Scientist: The target is a ribosomal protein L7/L12 C-terminal domain-containing protein from Streptomycetaceae: MEELVVESVRYSAPCVDCGAQLECWGVHGLIGGSLRWDVESVCSACGQATADCGQDLPARLRDRLLADHGPATLRLPNPPVERVTVMRVLRAELSLGLTEAKAVAGQVLAGAYSGTLPEVEALARKLREAGVEAVAARP

The starting nanobody, numbered sequentially along its chain, is: QLQLVESGGGLVQAGGSLRLSCTASGSAVAWGWFRQGPGKEREFVAYIWGPVGYAYYADSVKGRFTISRDNAKNTLYLQMNSLKSEDTAVYYCAAVQYKGGRDYTVWGKGTRVTVSS

Co-folded model of the target and the binder:
Amino acid sequence: MEELVVESVRYSAPCVDCGAQLECWGVHGLIGGSLRWDVESVCSACGQATADCGQDLPARLRDRLLADHGPATLRLPNPPVERVTVMRVLRAELSLGLTEAKAVAGQVLAGAYSGTLPEVEALARKLREAGVEAVAARP
Amino acid sequence: QLQLVESGGGLVQAGGSLRLSCTASGSAVAWGWFRQGPGKEREFVAYIWGPVGYAYYADSVKGRFTISRDNAKNTLYLQMNSLKSEDTAVYYCAAVQYKGGRDYTVWGKGTRVTVSS
Repeated sequence: MEELVVESVRYSAPCVDCGAQLECWGVHGLIGGSLRWDVESVCSACGQATADCGQDLPARLRDRLLADHGPATLRLPNPPVERVTVMRVLRAELSLGLTEAKAVAGQVLAGAYSGTLPEVEALARKLREAGVEAVAARP
Repeated sequence: QLQLVESGGGLVQAGGSLRLSCTASGSAVAWGWFRQGPGKEREFVAYIWGPVGYAYYADSVKGRFTISRDNAKNTLYLQMNSLKSEDTAVYYCAAVQYKGGRDYTVWGKGTRVTVSS
């Protein structure tokens, strides 16, 4: 059931070509098991439309999503006795070195890890696949 | 709440074609098709969003399936060509509605597609 997890935001930005207002729609989503982002823009003066997309969420779009929706929080209702599984998942999914993974695992176990709803749900699913009960709590 | 009604499912021979429809009771931020085969988890098939309407496809259906929409009719389509037995599944329409500053995901009840050899 949570296979389509999306947060969206609408905003305006200056058009670099004509100086008019771009109308922008930004989306971060967990779709088909993969995180992706998209931004579609329409210039109000010239009507041209553009799109840009990727997997790694740009900081400006992430900030807009967090401001609009609030952060989601990763919760572990039954934390594992040994932390090695959590650290292994974090290293793989977030491409972390060992020191970083230890720090982030501490945040996760303390209930302090947060992000966009799609980011937190993606991590929660990987933890559940590894046998760790995990929930993405909405803001 | 947004309501989604799928239609167009049925029995078809391998190599054949079907067109699925999903009619929404109102506008949606983004919407698409998912499917659940016998004994399998629900999987992504195709997705379309935004005012421009760019489409995205699972690798398993690229080149065979085409997603499209008619915004005037609030209707989403999935044209399925060159069907294979592994395409046998219940196909679900899913949509995201932006309402009251929140995104809500809504699912249809599904339409069954059976591809016979």

Colleague: All structures and effects on binding here are a model's predictions, plausible but unmeasured.

Scientist: Binder D103 lies against target E7 and hydrogen-bonds to the backbone and side chain of S8. If I introduce D103L, does binding go down?

Colleague: Yes, it is predicted to drop, so the start remains the working design. Leucine cannot be placed reliably. Its side chain cannot hydrogen-bond, which probably costs the hold on target S8.

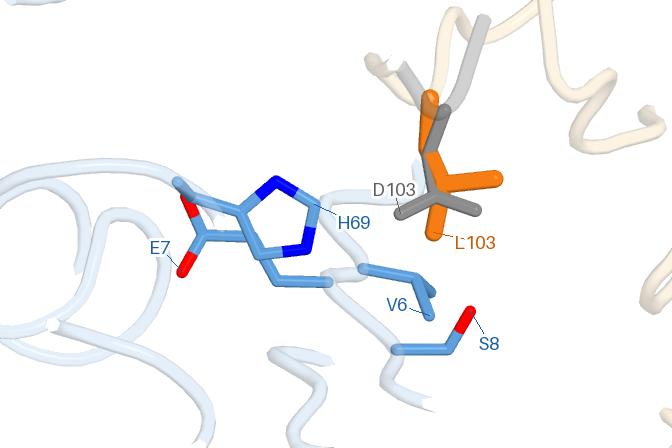
Binder D103L, with the old side chain gray, the new one orange, and target V6, E7, S8 and H69 blue. Each close-up shows one of several predicted models, with close polar atoms joined by dashes; the description keeps to bonds found in a majority of the models.

Scientist: Binder Y54 rests on target A51. Would Y54W outcompete the working design?

Colleague: Plausibly not; they are modelled as evenly matched, so tyrosine stays. Tryptophan rests on the same alanine, and its larger ring seems to add little.

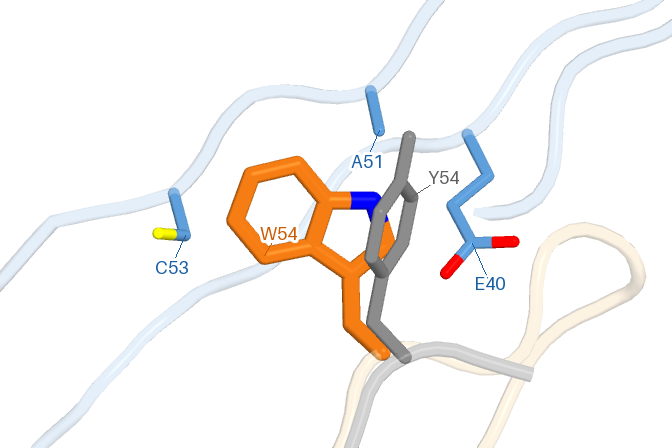
Binder Y54W beside target E40, A51 and C53.

Scientist: Binder A30 has no consistent contact with the target. Is binding increased, decreased or unchanged by A30L?

Colleague: Greatly increased in the prediction, and it joins the working design. Leucine reaches target L4, probably burying hydrophobic surface that alanine cannot cover. Nearby, binder Y47 leaves L4 and gains hydrogen bonds to target R36 and D38.

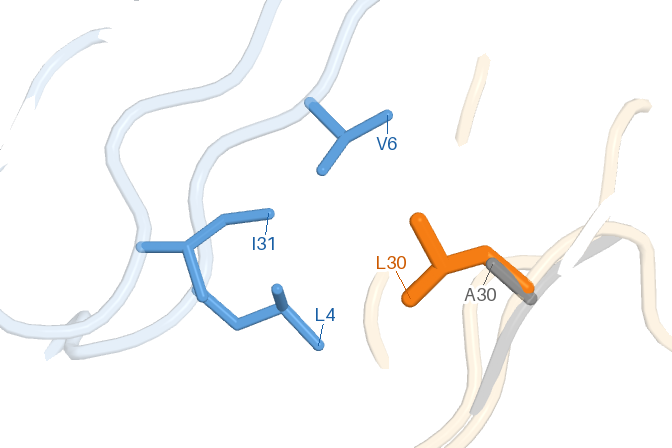
Binder A30L beside target L4, V6 and I31.

Scientist: Binder V52 touches target E40 and hydrogen-bonds to it through its own backbone. In the model, does V52L tighten or loosen the complex?

Colleague: It tightens the modelled complex, so we keep it. Leucine retains those contacts and extends to target V42 and A49. The added nonpolar packing apparently outweighs the loss of backbone hydrogen bonds from binder G53 and Y54 to target E40.

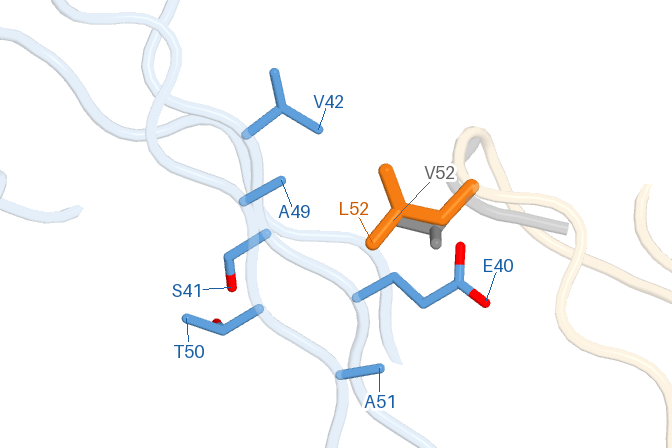
Binder V52L beside target E40, V42 and A49.

Scientist: So binder L52 now meets target E40, V42 and A49. If I introduce L52R, does binding go down?

Colleague: Yes, predicted binding drops sharply, and leucine stays. Arginine forms a salt bridge with target E40, but loses the backbone hydrogen bond and the V42 contact. Binder L30 also loses target L4. A charge pair seems poor compensation for that fit.

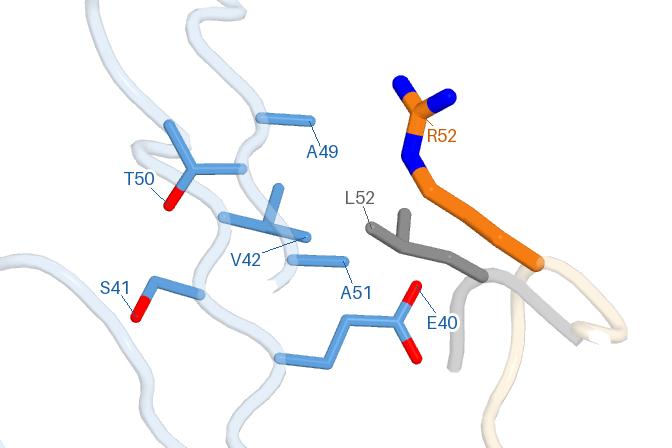
Binder L52R beside target E40, V42 and A49.

Scientist: Binder P51 sits against target W25 and E40. Would P51E outcompete the working design?

Colleague: No, it is expected to lose. The new residue makes a backbone hydrogen bond to target E40 but gives up the packing on both residues. Proline's compact ring probably fits this surface better.

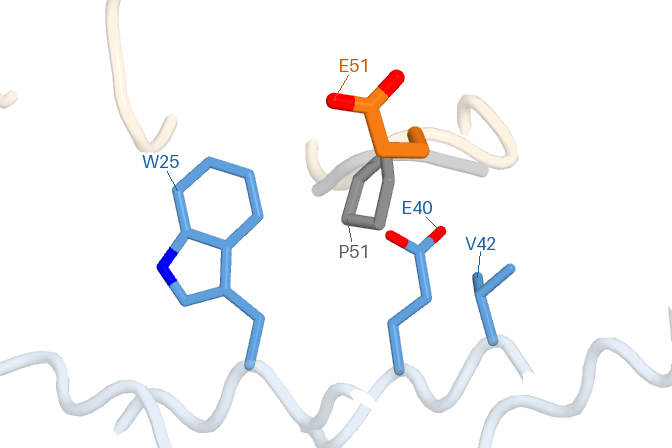
Binder P51E beside target W25, E40 and V42.

Scientist: Binder W49 spans two target strands, touching W25, G26, V27, D38, V39 and E40. How would you classify the effect of W49F on binding?

Colleague: Increased, by prediction, so it is carried forward. Phenylalanine keeps those contacts except V39, and binder G53 and Y54 regain their backbone hydrogen bonds to target E40. The smaller ring may let the neighbouring loop settle more snugly.

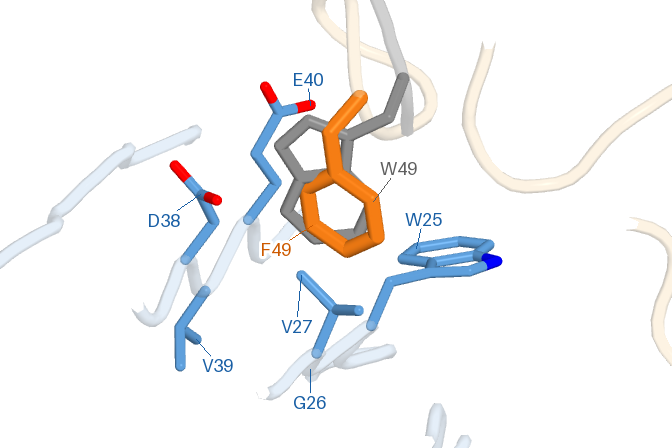
Binder W49F beside target W25, V27, D38 and E40.

Scientist: With binder F49 covering target W25, G26, V27, D38 and E40, does F49R tighten or loosen the complex?

Colleague: It loosens the modelled complex, so phenylalanine stays. Arginine makes a salt bridge with target D38 and a hydrogen bond to the W25 backbone, but packs only against V27 and D38. This patch likely favors a broad, flat ring over a charge.

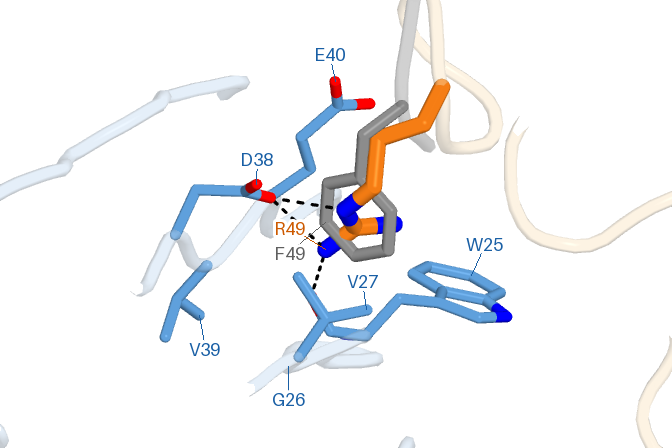
Binder F49R beside target W25, V27, D38 and E40.

Scientist: Binder T105 touches target E2 and L4 and hydrogen-bonds to the L4 backbone. If I introduce T105V, does binding go down?

Colleague: No, predicted binding holds steady, and we keep threonine. Valine retains only the packing against target L4, while the backbone of binder G101 gains a hydrogen bond to target H69. Valine's similar shape may be enough here.

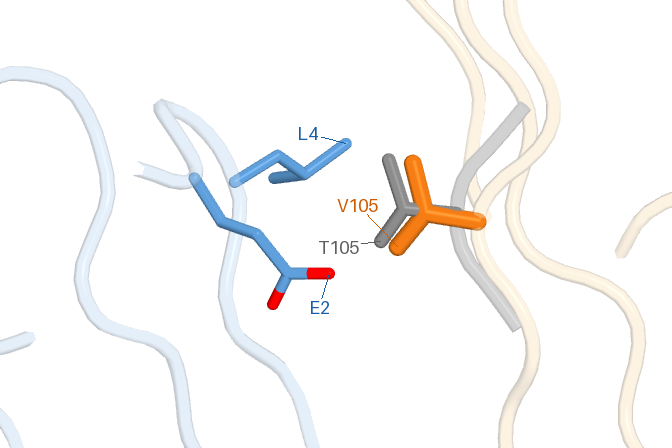
Binder T105V beside target E2 and L4.

Scientist: Take that same threonine, next to target E2 and L4. Would T105F outcompete the working design?

Colleague: No, it is predicted to lose by a wide margin. Phenylalanine still touches target L4, but binder L30 no longer does. Since valine is tolerated without the hydrogen bond, bulk is the likelier problem.

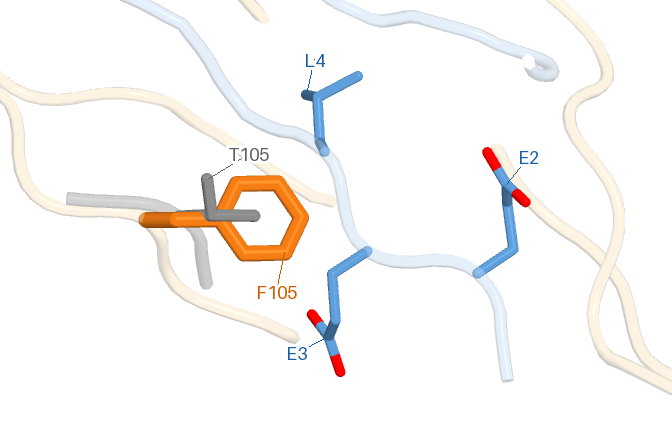
Binder T105F beside target E2, E3 and L4.

Scientist: Back to binder P51, against target W25 and E40. Is binding increased, decreased or unchanged by P51L?

Colleague: Decreased in the model, so proline stays. Like glutamate, leucine trades the packing for a backbone hydrogen bond to target E40, and here binder G53 and Y54 lose theirs. With charged and nonpolar replacements both falling short, proline's shape and rigidity probably matter.

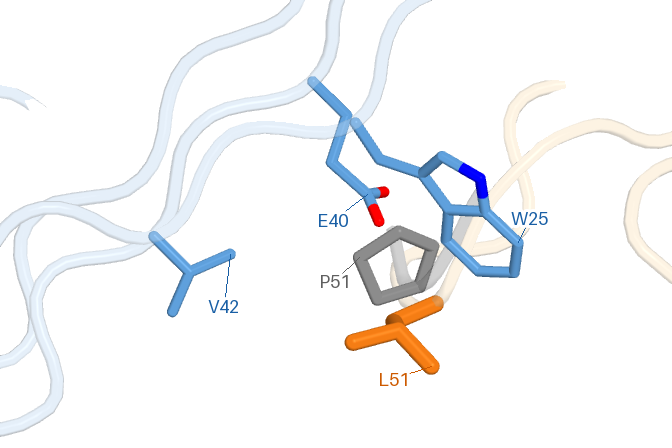
Binder P51L beside target W25, E40 and V42.

Scientist: Binder Y56 contacts target R36, D38 and C53, with a hydrogen bond to D38. Does Y56N tighten or loosen the complex?

Colleague: Neither; the modelled complex is about as tight, and tyrosine stays. Asparagine touches only target R36 and hydrogen-bonds to it, which may offset the lost contacts, or those may contribute little.

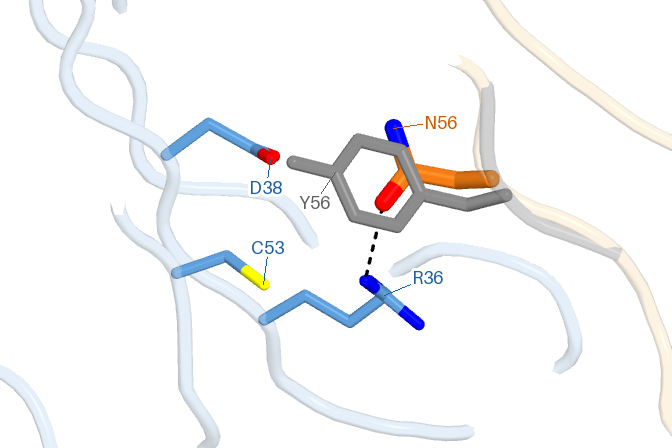
Binder Y56N beside target R36, D38 and C53.

Scientist: Binder L30 leans on target L4. If I revert it with L30A, does binding go down?

Colleague: Yes, the predicted drop is large, so leucine stays. Alanine makes no lasting contact, and binder Y47 loses its hold on target R36. This suggests leucine both covers target L4 and helps position that tyrosine.

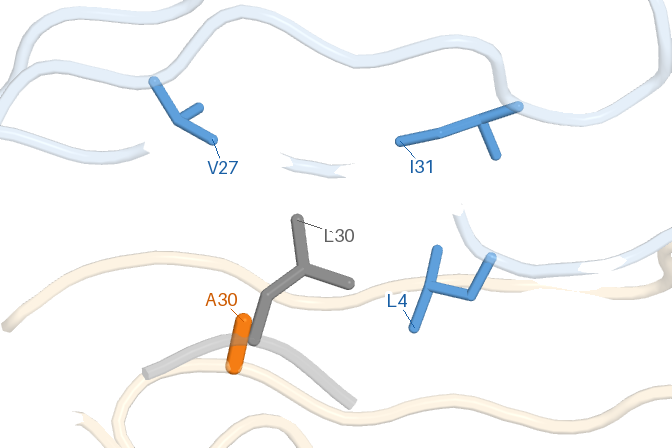
Binder L30A beside target L4, V27 and I31.

Scientist: In the working design, binder L52 nestles against target E40, V42, A49 and T50. Would the L52W variant outcompete it?

Colleague: No, the prediction is that it loses. Tryptophan keeps the backbone hydrogen bond to target E40 and adds a bond to the S41 backbone, but loses V42 and T50. Valine and arginine also miss target V42, so leucine's fit there may explain its advantage.

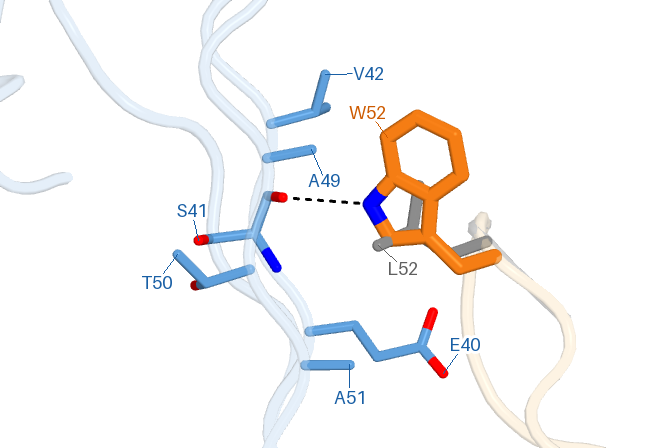
Binder L52W beside target E40, S41, V42, A49 and T50.

Scientist: Binder R102 touches target R138, putting like charges close together. How would you classify the effect of R102Q on binding?

Colleague: Essentially unchanged in the model, so the substitution is not kept. Glutamine hydrogen-bonds to target R138, and binder D103 and Y104 also gain contacts with it. The contacts don't explain why this brings no benefit.

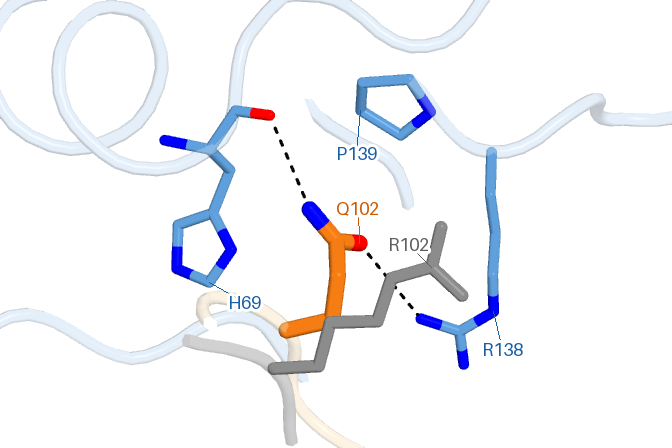
Binder R102Q beside target H69, R138 and P139.

Scientist: Binder Y56 still lies against target R36, D38 and C53. Does Y56G tighten or loosen the complex?

Colleague: Neither, as computed, so the working design stands. Glycine has no regular contact, while binder Y54 shifts from target A51 to C53. Taken with asparagine, this suggests the side chain at position 56 is dispensable despite its contacts.

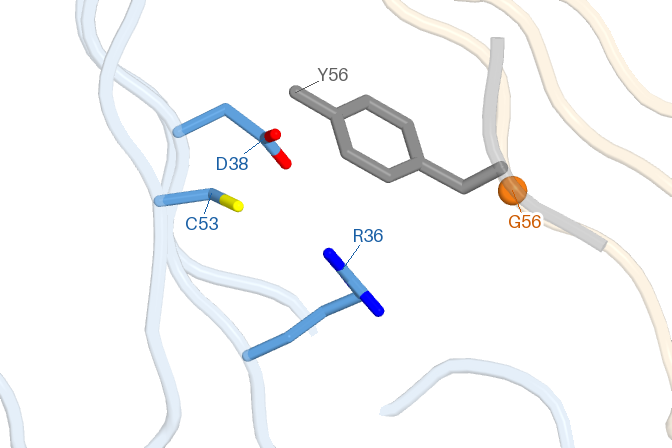
Binder Y56G beside target R36, D38 and C53.

Scientist: Binder D103 touches target E7 and S8 and still hydrogen-bonds to S8. If I introduce D103G, does binding go down?

Colleague: Yes, it is predicted to fall steeply, so aspartate stays. Glycine only grazes target V6, and binder L30 loses target L4. Binder Y98 picks up a hydrogen bond to target S8, apparently without compensating. As with leucine, losing aspartate's hydrogen bonds is the likely cause.

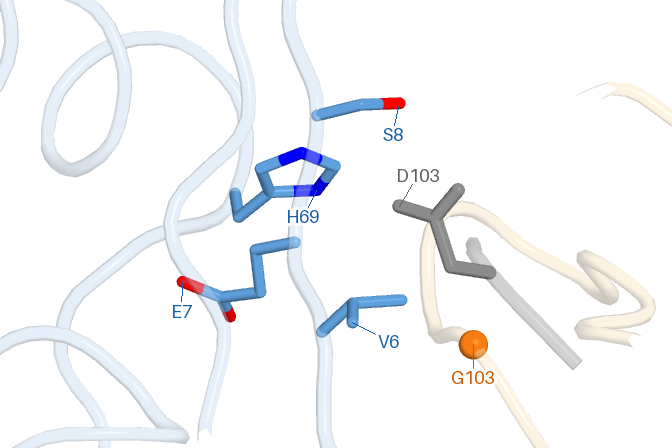
Binder D103G beside target V6, E7, S8 and H69.

Scientist: Which design comes out best overall?

Colleague: The one carrying A30L, W49F and V52L. Its interface is modelled with confidence, and it is predicted to bind far better than the start: QLQLVESGGGLVQAGGSLRLSCTASGSAVLWGWFRQGPGKEREFVAYIFGPLGYAYYADSVKGRFTISRDNAKNTLYLQMNSLKSEDTAVYYCAAVQYKGGRDYTVWGKGTRVTVSS

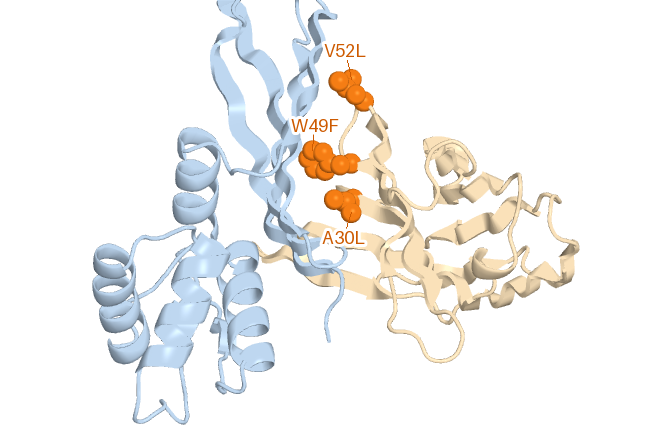
The whole final complex, with the target pale blue, the binder pale orange, and the side chains changed by A30L, W49F and V52L as orange spheres.

Scientist: What does this target want from a binder?

Colleague: The predictions favor well-sized nonpolar side chains against the target's strands. On the binder, that means leucine at 30 to reach target L4, phenylalanine at 49 across target W25, V27 and D38, proline at 51 against target W25 and E40, and leucine at 52 to reach target V42 and A49. They also favor polar anchors: binder D103 bonding to target S8, and the binder backbone from 52 to 54 bonding to target E40.

Binder position 105 is best kept small, as threonine or valine. Positions 54, 56 and 102 tolerate the substitutions tried, without predicted gain. Avoid shrinking binder L30, replacing P51 or D103, or putting bulky rings at 52 or 105. Avoid arginine at 49 or 52 too: each forms a salt bridge with the target, yet predicted binding falls, probably because close packing is worth more there.